# Interface variants of a nanobody against a DUF1330 domain-containing protein

The target was a DUF1330 domain-containing protein. Its binding site was a largely helical surface where charged and polar side chains lay among small nonpolar patches, and the binder was a nanobody (VHH). All structures and binding effects described here were computed, and none should be taken as an experimental result.

Target sequence: MCYNSEQCSSPSADQFPGKEETDMSAYLITDVEITDESLYAQFREQVTPVIESHGGRFVARGGEIEVNEGAWAPKRIAIMEFDSMERIRSFLASPEFKALNDIRTRSSNINIVLVDGV

Starting nanobody: EVQLVESGGGLVQPGRSLTLSCAASGFTVRNYFMGWYRQAPGKQRELVAAIIRYGTAYADSVKGRFTISRDNAKNSIYLQMNSLRPEDTALYYCALKDLRKYRRDPNEASYWGQGTQVTVSS

This is the structural model for those sequences.
Amino acid sequence: MCYNSEQCSSPSADQFPGKEETDMSAYLITDVEITDESLYAQFREQVTPVIESHGGRFVARGGEIEVNEGAWAPKRIAIMEFDSMERIRSFLASPEFKALNDIRTRSSNINIVLVDGV
Amino acid sequence: EVQLVESGGGLVQPGRSLTLSCAASGFTVRNYFMGWYRQAPGKQRELVAAIIRYGTAYADSVKGRFTISRDNAKNSIYLQMNSLRPEDTALYYCALKDLRKYRRDPNEASYWGQGTQVTVSS
């Protein structure tokens, strides 16, 4: 039996997505200027499992940027998908993320936005 | 087998100090998020202090009075509690989160100690 037979009846599992149509993801988007590469690498190493343990999934992380229009000149973009805004707020308020605030602020200047998905 | 054993609690007068210890076995304390939590009667358990490889965090109510530390040689974490107040009276727990494993409730620890009582009273 697949995983869906333990949690749902077999005929209805294939008719519904694993995520309901009205469920909306939320996104944590960062634009980071790294000011200390070595120290930022330590932060990145530690924050990655914190993000993932809160259900965060990387959609983009430091990929090549092409500025197509406008005055915004981002340095390094990350986009992380979570199940909800509440999950993002829980991550940002967590003691494991707060414990990394000093190393984060000593190694980078960061802009952070939270946005509901569709 | 992962075990966390707290010690160092007791009855102390206001303004005095205590040091709590948490001896760990079955893992290396340097590699994990670890913390001290407390629960007073009739209240929810709350974070007091946390330590991870590259940082620490404190509850606002204890900042400047409490210090968390790690001794890798003894595989232990400590909580130095200075200027103790009656409102610090609680059962104090050592906790570990294994952040490399996905968890459904990110606010739960992977392992808890049994707790050590701190009572601050005249």

Residues were numbered sequentially along each chain, without an antibody numbering scheme. Each mutant was built on and compared with the template, meaning the best design up to that point.

## CDR2 and CDR3 along the target helices

The first mutant carried A57Y in CDR2 and Y102I in CDR3, written A57->Y/Y102->I. In the starting nanobody, A57 rested against target K98 and A99, and Y102 against target G55. The mutant was predicted to bind far more tightly and became the template. Y57 kept the contacts of the alanine and also reached target P95, whereas I102 only brushed target E52, S53, G55 and R87. Binder L99 gained contact with target S53. The ring at position 57 plausibly covered more of the helix than a methyl group could, although either swap may have contributed.

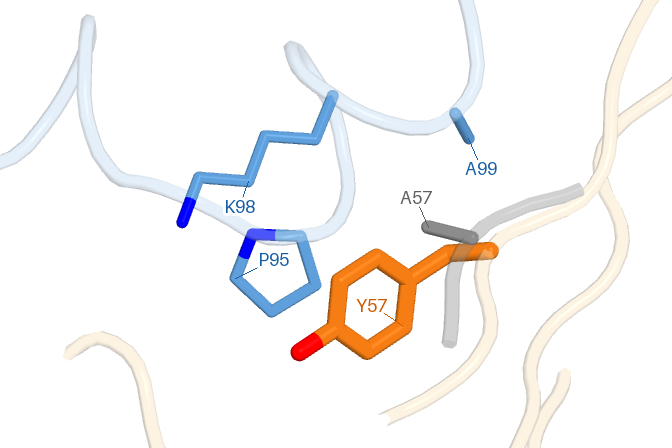
A57->Y beside target P95, K98 and A99, with the old side chain in gray, the new one in orange and target residues in blue. Here and below, any dashes link polar atoms that lie close in one sampled model; the description keeps to bonds found in a majority of the models.

K97->R replaced a CDR3 lysine that both lay against target E96 and formed a salt bridge with it. Predicted affinity decreased sharply. The arginine preserved the salt bridge but not the packing, and binder I52 lost contact with target L100. Since the charge was unchanged, the bulkier guanidinium group may have fitted poorly in this particular template.

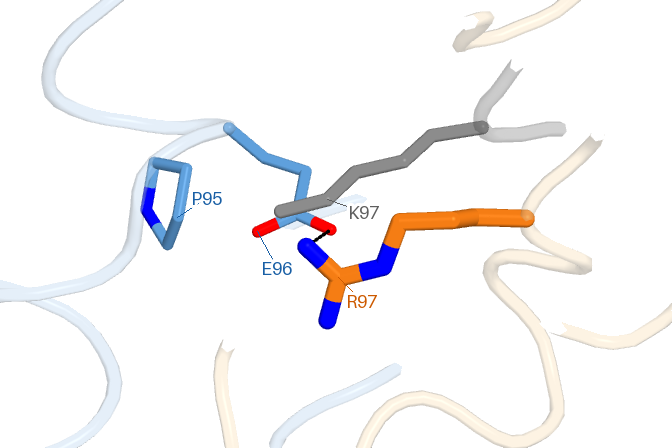
K97->R with target P95 and E96.

In R53->H/I102->N, the CDR2 arginine had formed a salt bridge with target E45 and leaned on Q46, while the isoleucine had grazed the target around G55. This mutant ranked far worse. H53 stayed against target Q46 and made a backbone hydrogen bond to it, but the salt bridge was gone, and N102 made only glancing contacts. Binder I52 and L99 also parted from target L100 and S53, respectively. Loss of the charge pair was a likely cause, though it could not be separated from the effect of the asparagine.

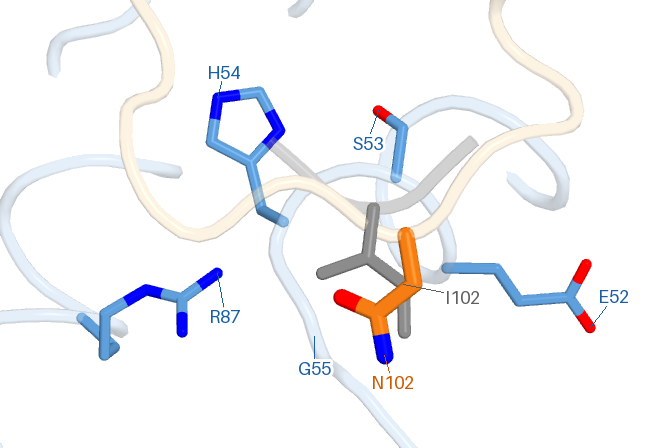
I102->N near target E52, S53, H54, G55 and R87.

R53->Y/R104->E exchanged the same partner of target E45, along with a CDR3 arginine that had no stable contact with the target. The pair was predicted to diminish binding. Y53 lay against target Q46 without engaging E45, and E104 found no steady partner. A neutral ring cannot supply a salt bridge, which again suggested that the positive charge at binder position 53 was useful, but the charge reversal at 104 may also have mattered.

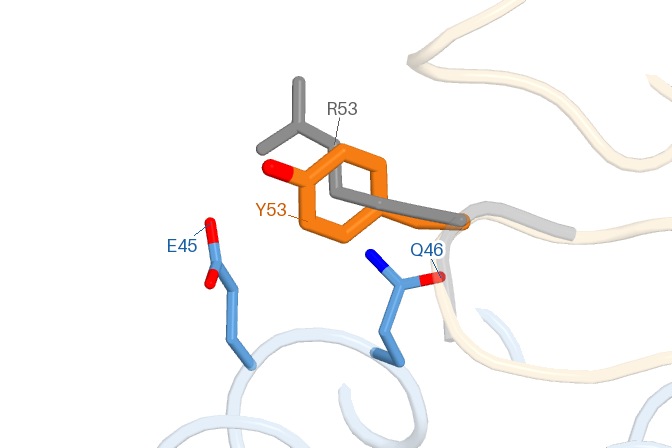
R53->Y beside target E45 and Q46.

K97->F put an aromatic ring in place of the lysine paired with target E96. The swap was predicted to destabilize the complex severely. The mutant could not be placed reliably on the target, so its contacts were unknown. Presumably, a rigid nonpolar side chain was a poor neighbor for a carboxylate that had lost its countercharge.

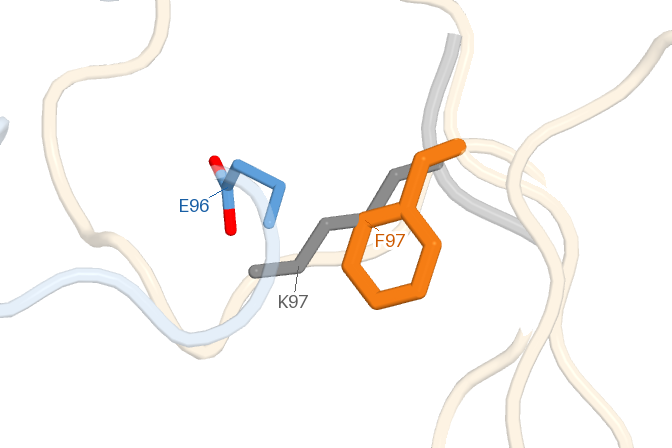
K97->F with target E96.

Y57->I/I102->H altered the tyrosine lying across target P95, K98 and A99 and the isoleucine loosely positioned near target G55. The mutant was predicted to bind much more weakly. I57 touched the same residues as the tyrosine had, and H102 merely skimmed target E52, S53 and G55, so the contacts did not account for the size of the loss. A branched side chain may have covered the helix less well than a flat ring, or the histidine may have been unfavorable.

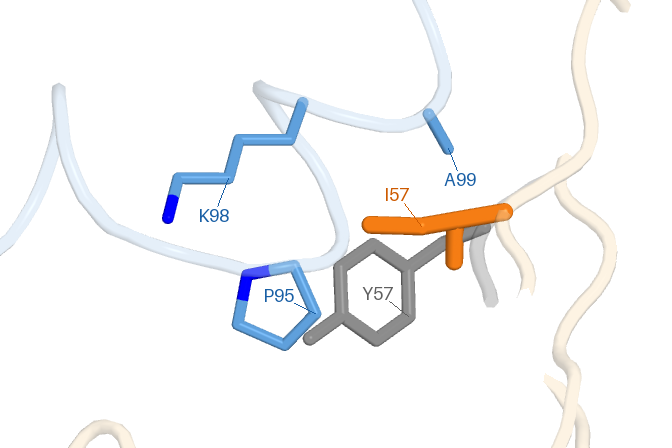
Y57->I against target P95, K98 and A99.

## The CDR3 tip and the target's P95–A99 patch

I102->P/R104->Y changed CDR3 residues that had little hold on the target: I102 touched it lightly around S53 and G55, and R104 had no lasting partner. It ranked worse than the template. Y104 formed a backbone-to-backbone hydrogen bond with target S53, and binder R103 gained a salt bridge with target D83. However, P102 retained only a faint contact with target S53, and binder I52 left target L100. Proline may have constrained the loop in a way that the new polar contacts could not offset.

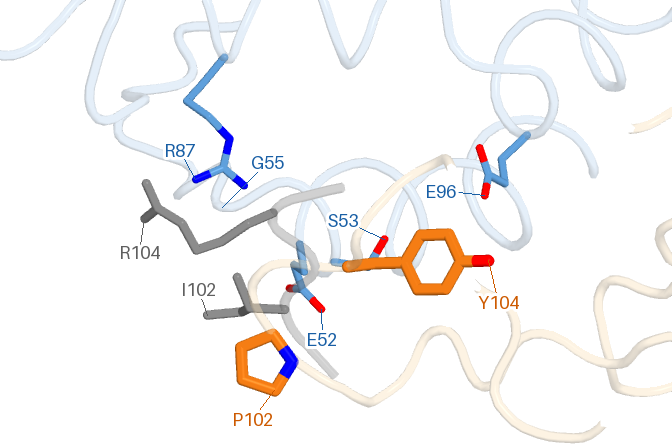
I102->P/R104->Y with target E52, S53, G55, R87 and E96.

Y57->D removed the ring that spanned target P95, K98 and A99, with no accompanying swap. Predicted affinity decreased. The aspartate still met target K98 and A99 but no longer reached P95, while binder N31 picked up a contact with target P49. No salt bridge to target K98 appeared, suggesting that this patch favored broad packing over a short side chain of complementary charge.

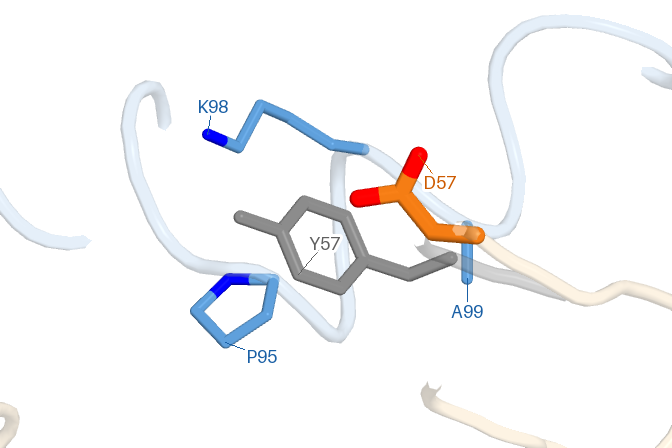
Y57->D beside target P95, K98 and A99.

R103->T/R104->Y replaced adjacent arginines in CDR3. R103 had made a backbone-to-backbone hydrogen bond with target S53 and a backbone hydrogen bond to target R87, whereas R104 had no consistent contact. The swaps were predicted to stabilize the complex, and both were carried forward. T103 kept the bond to target S53, Y104 settled against target H54 and R87, and binder I102 now packed against target G55. The tyrosine offered a flat surface suited to histidine and arginine side chains, and removing positive charge near target R87 may also have helped.

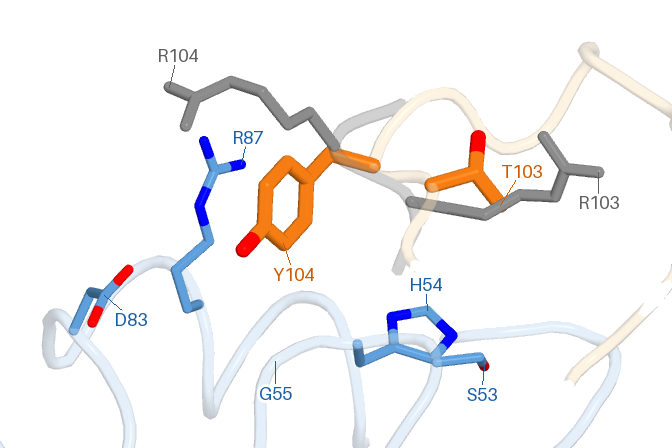
R103->T/R104->Y with target S53, H54, G55, D83 and R87.

Y57->F/K101->G took the hydroxyl from the ring on target P95, K98 and A99 and the side chain from a CDR3 lysine that just reached target S53. This mutant was predicted to bind more weakly. Both positions kept their partners, and binder K97 gained packing against target E96, but binder I52 and I102 lost theirs against target L100 and G55, respectively. Glycine may have loosened CDR3, although a role for the missing hydroxyl could not be excluded.

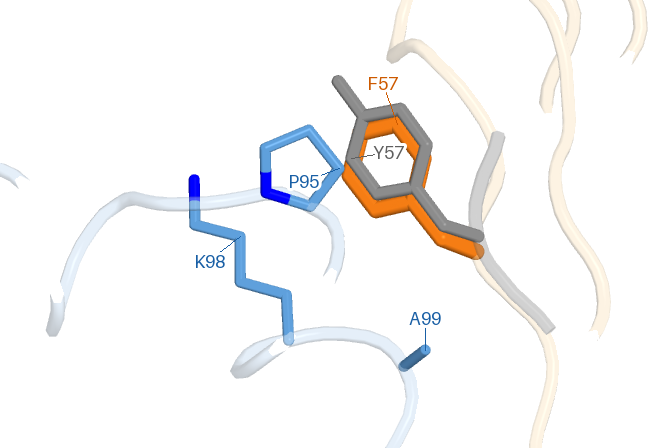
Y57->F against target P95, K98 and A99.

## Aromatic contacts across the CDRs

F33->Y/Y104->E involved a CDR1 phenylalanine seated on target P95 and E96 and the tyrosine seated on target H54 and R87. A large decrease in predicted affinity followed. Y33 held on to target E96 but not P95, and E104 traded the packing of the ring for a salt bridge with target R87. Binder I52 again lost target L100. The new charge pair apparently did not compensate for the lost packing, though the cost could not be assigned to either swap alone.

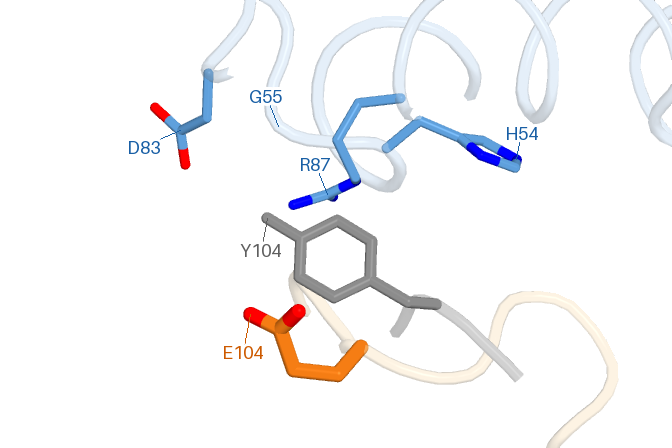
Y104->E near target H54, G55, D83 and R87.

Before the Y54->N/I102->Y swaps, the CDR2 tyrosine lay against target Q42, Q46 and I103, and the isoleucine against target S53 and G55. The mutant ranked far worse. N54 remained on target Q46 and I103 but fell short of Q42, and Y102 packed only against target S53. A small amide probably filled the space between the helices less well than a ring, and the larger residue at 102 may have added to the loss.

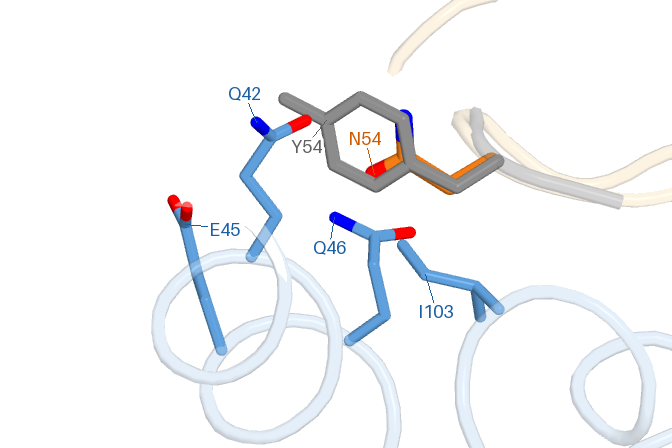
Y54->N with target Q42, E45, Q46 and I103.

## Around target S53 and E96

K97->R/T103->S made conservative changes to the lysine paired with target E96 and to the threonine whose backbone bonded to target S53. Predicted affinity was essentially unchanged, and the template was retained. R97 formed the salt bridge and also packed against target E96, while S103 preserved the backbone bond. The contrast with K97->R in the earlier template suggested that tolerance of arginine depended on the rest of CDR3, possibly including the serine.

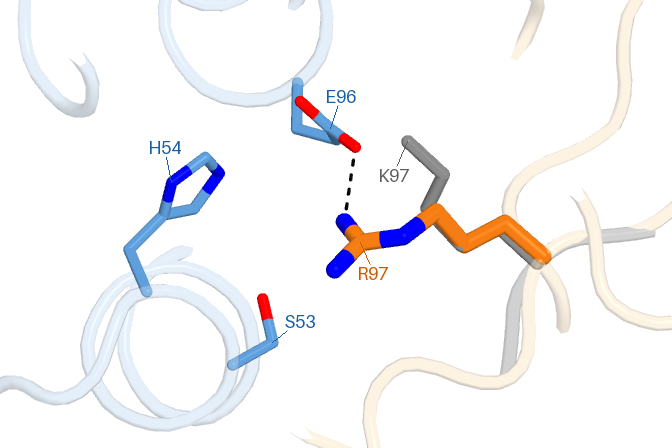
K97->R with target S53, H54 and E96.

T103->R restored the starting residue at a position that met target S53 through its backbone. The reversal was predicted to diminish binding. The hydrogen bond persisted, but binder I52 drew away from target L100. This single swap showed that threonine was preferred to arginine when binder Y104 was present. The local contacts did not explain why, although a long, positive side chain might have been unfavorable near target R87.

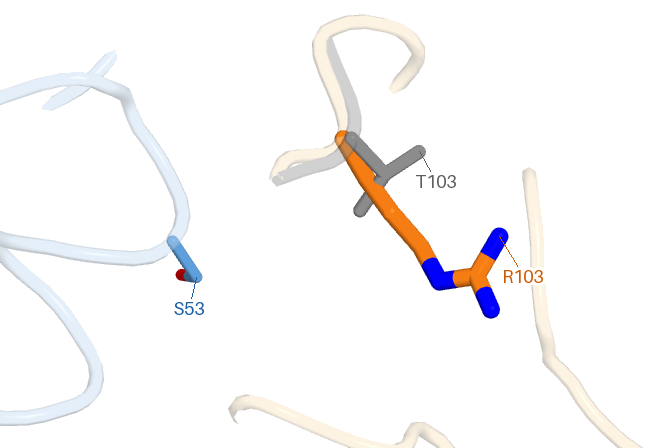
T103->R beside target S53.

T56->V/L99->S changed a CDR2 threonine at the fringe of target K98 and A99 and a CDR3 leucine resting on target P49 and S53. Together the swaps were predicted to destabilize the complex strongly. V56 remained peripheral, and S99 scarcely reached the former partners of the leucine, although binder K97 gained packing against target E96. Loss of nonpolar cover over target P49 was the likelier cause, but neither swap was tested alone.

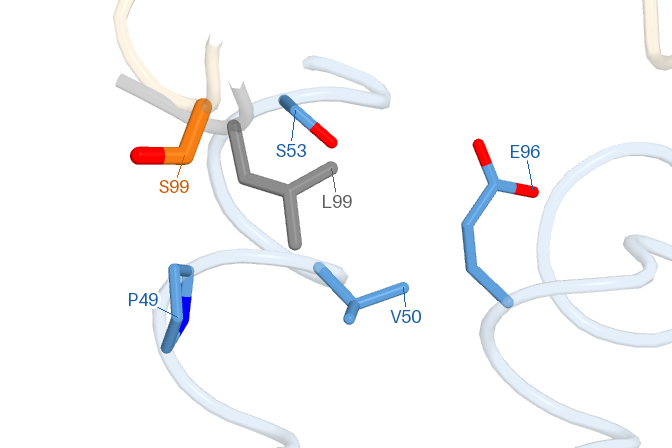
L99->S with target P49, V50, S53 and E96.

## The CDR3 base and the CDR2 contact patch

S110->D introduced a negative charge near the end of CDR3, where the serine had no persistent target contact. The swap was predicted to boost binding, and the mutant became the template. D110 had no steady partner either, but binder N31 came to rest on target P49, and binder Y54 gained a hydrogen bond to target E45. The effect was presumably indirect, perhaps acting through loop conformation or overall charge.

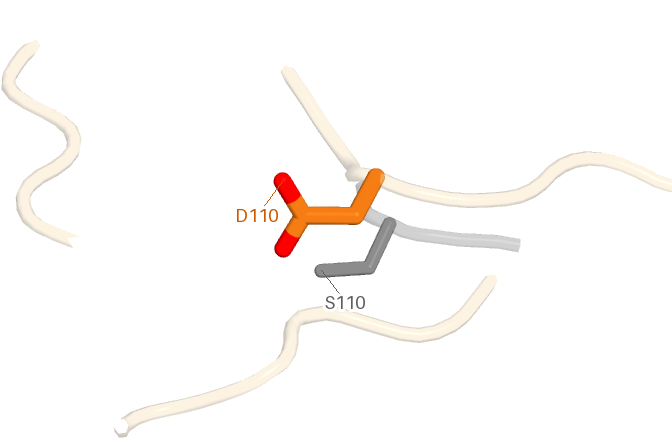
S110->D, with no target residue near enough to be drawn.

I52->R/Y54->W enlarged neighboring CDR2 side chains. I52 had lain against target Q46 and L100, while Y54 had contacted target Q42, Q46 and I103 and hydrogen-bonded to E45. The mutant was predicted to bind far more weakly. No trustworthy bound arrangement emerged, so new contacts could not be assigned. Arginine would have brought a charge up to the nonpolar target L100, and tryptophan would have added bulk while removing the hydroxyl. Either could have disrupted the fit.

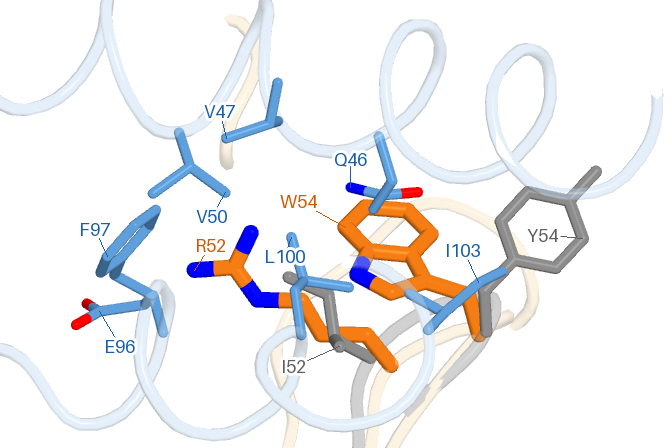
I52->R/Y54->W laid onto the pose of the template, with target Q46, V47, V50, E96, F97, L100 and I103.

## The interface as a whole

The best design carried A57->Y/Y102->I/R103->T/R104->Y/S110->D. It ranked far better than the starting nanobody, and its interface was predicted with confidence.

Final nanobody: EVQLVESGGGLVQPGRSLTLSCAASGFTVRNYFMGWYRQAPGKQRELVAAIIRYGTYYADSVKGRFTISRDNAKNSIYLQMNSLRPEDTALYYCALKDLRKITYDPNEADYWGQGTQVTVSS

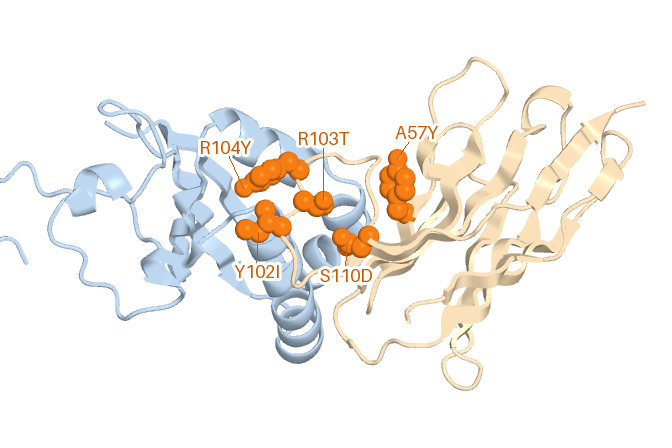
The final complex, with the target in pale blue, the binder in pale orange and side chains that differ from the start as orange spheres.

The predictions favored a binder that paired positive side chains with the glutamates of the target: R53 with target E45, and K97 with target E96. Around these, they favored aromatic residues, with F33 on target P95 and E96, Y54 on target Q42, Q46 and I103, Y57 on target P95, K98 and A99, and Y104 on target H54 and R87. Aliphatic I52 and L99 covered target L100 and P49, respectively, and every mutant seen to lose the contact between I52 and target L100 ranked worse. In CDR3, the preferred combination also included I102 beside target G55, a small residue at 103 with its backbone bonded to target S53, and aspartate at 110, outside the contact surface.

The predictions argued against removing either salt bridge, replacing the packing residues with short polar ones, or crowding binder positions 52 and 54. Mutants with glycine at 101 or proline at 102 also fared worse, and arginine at 97 was tolerated in only one setting. Many of these preferences rested on paired swaps and were therefore tentative, but a new salt bridge or hydrogen bond generally did not improve predicted binding when packing was lost along with it.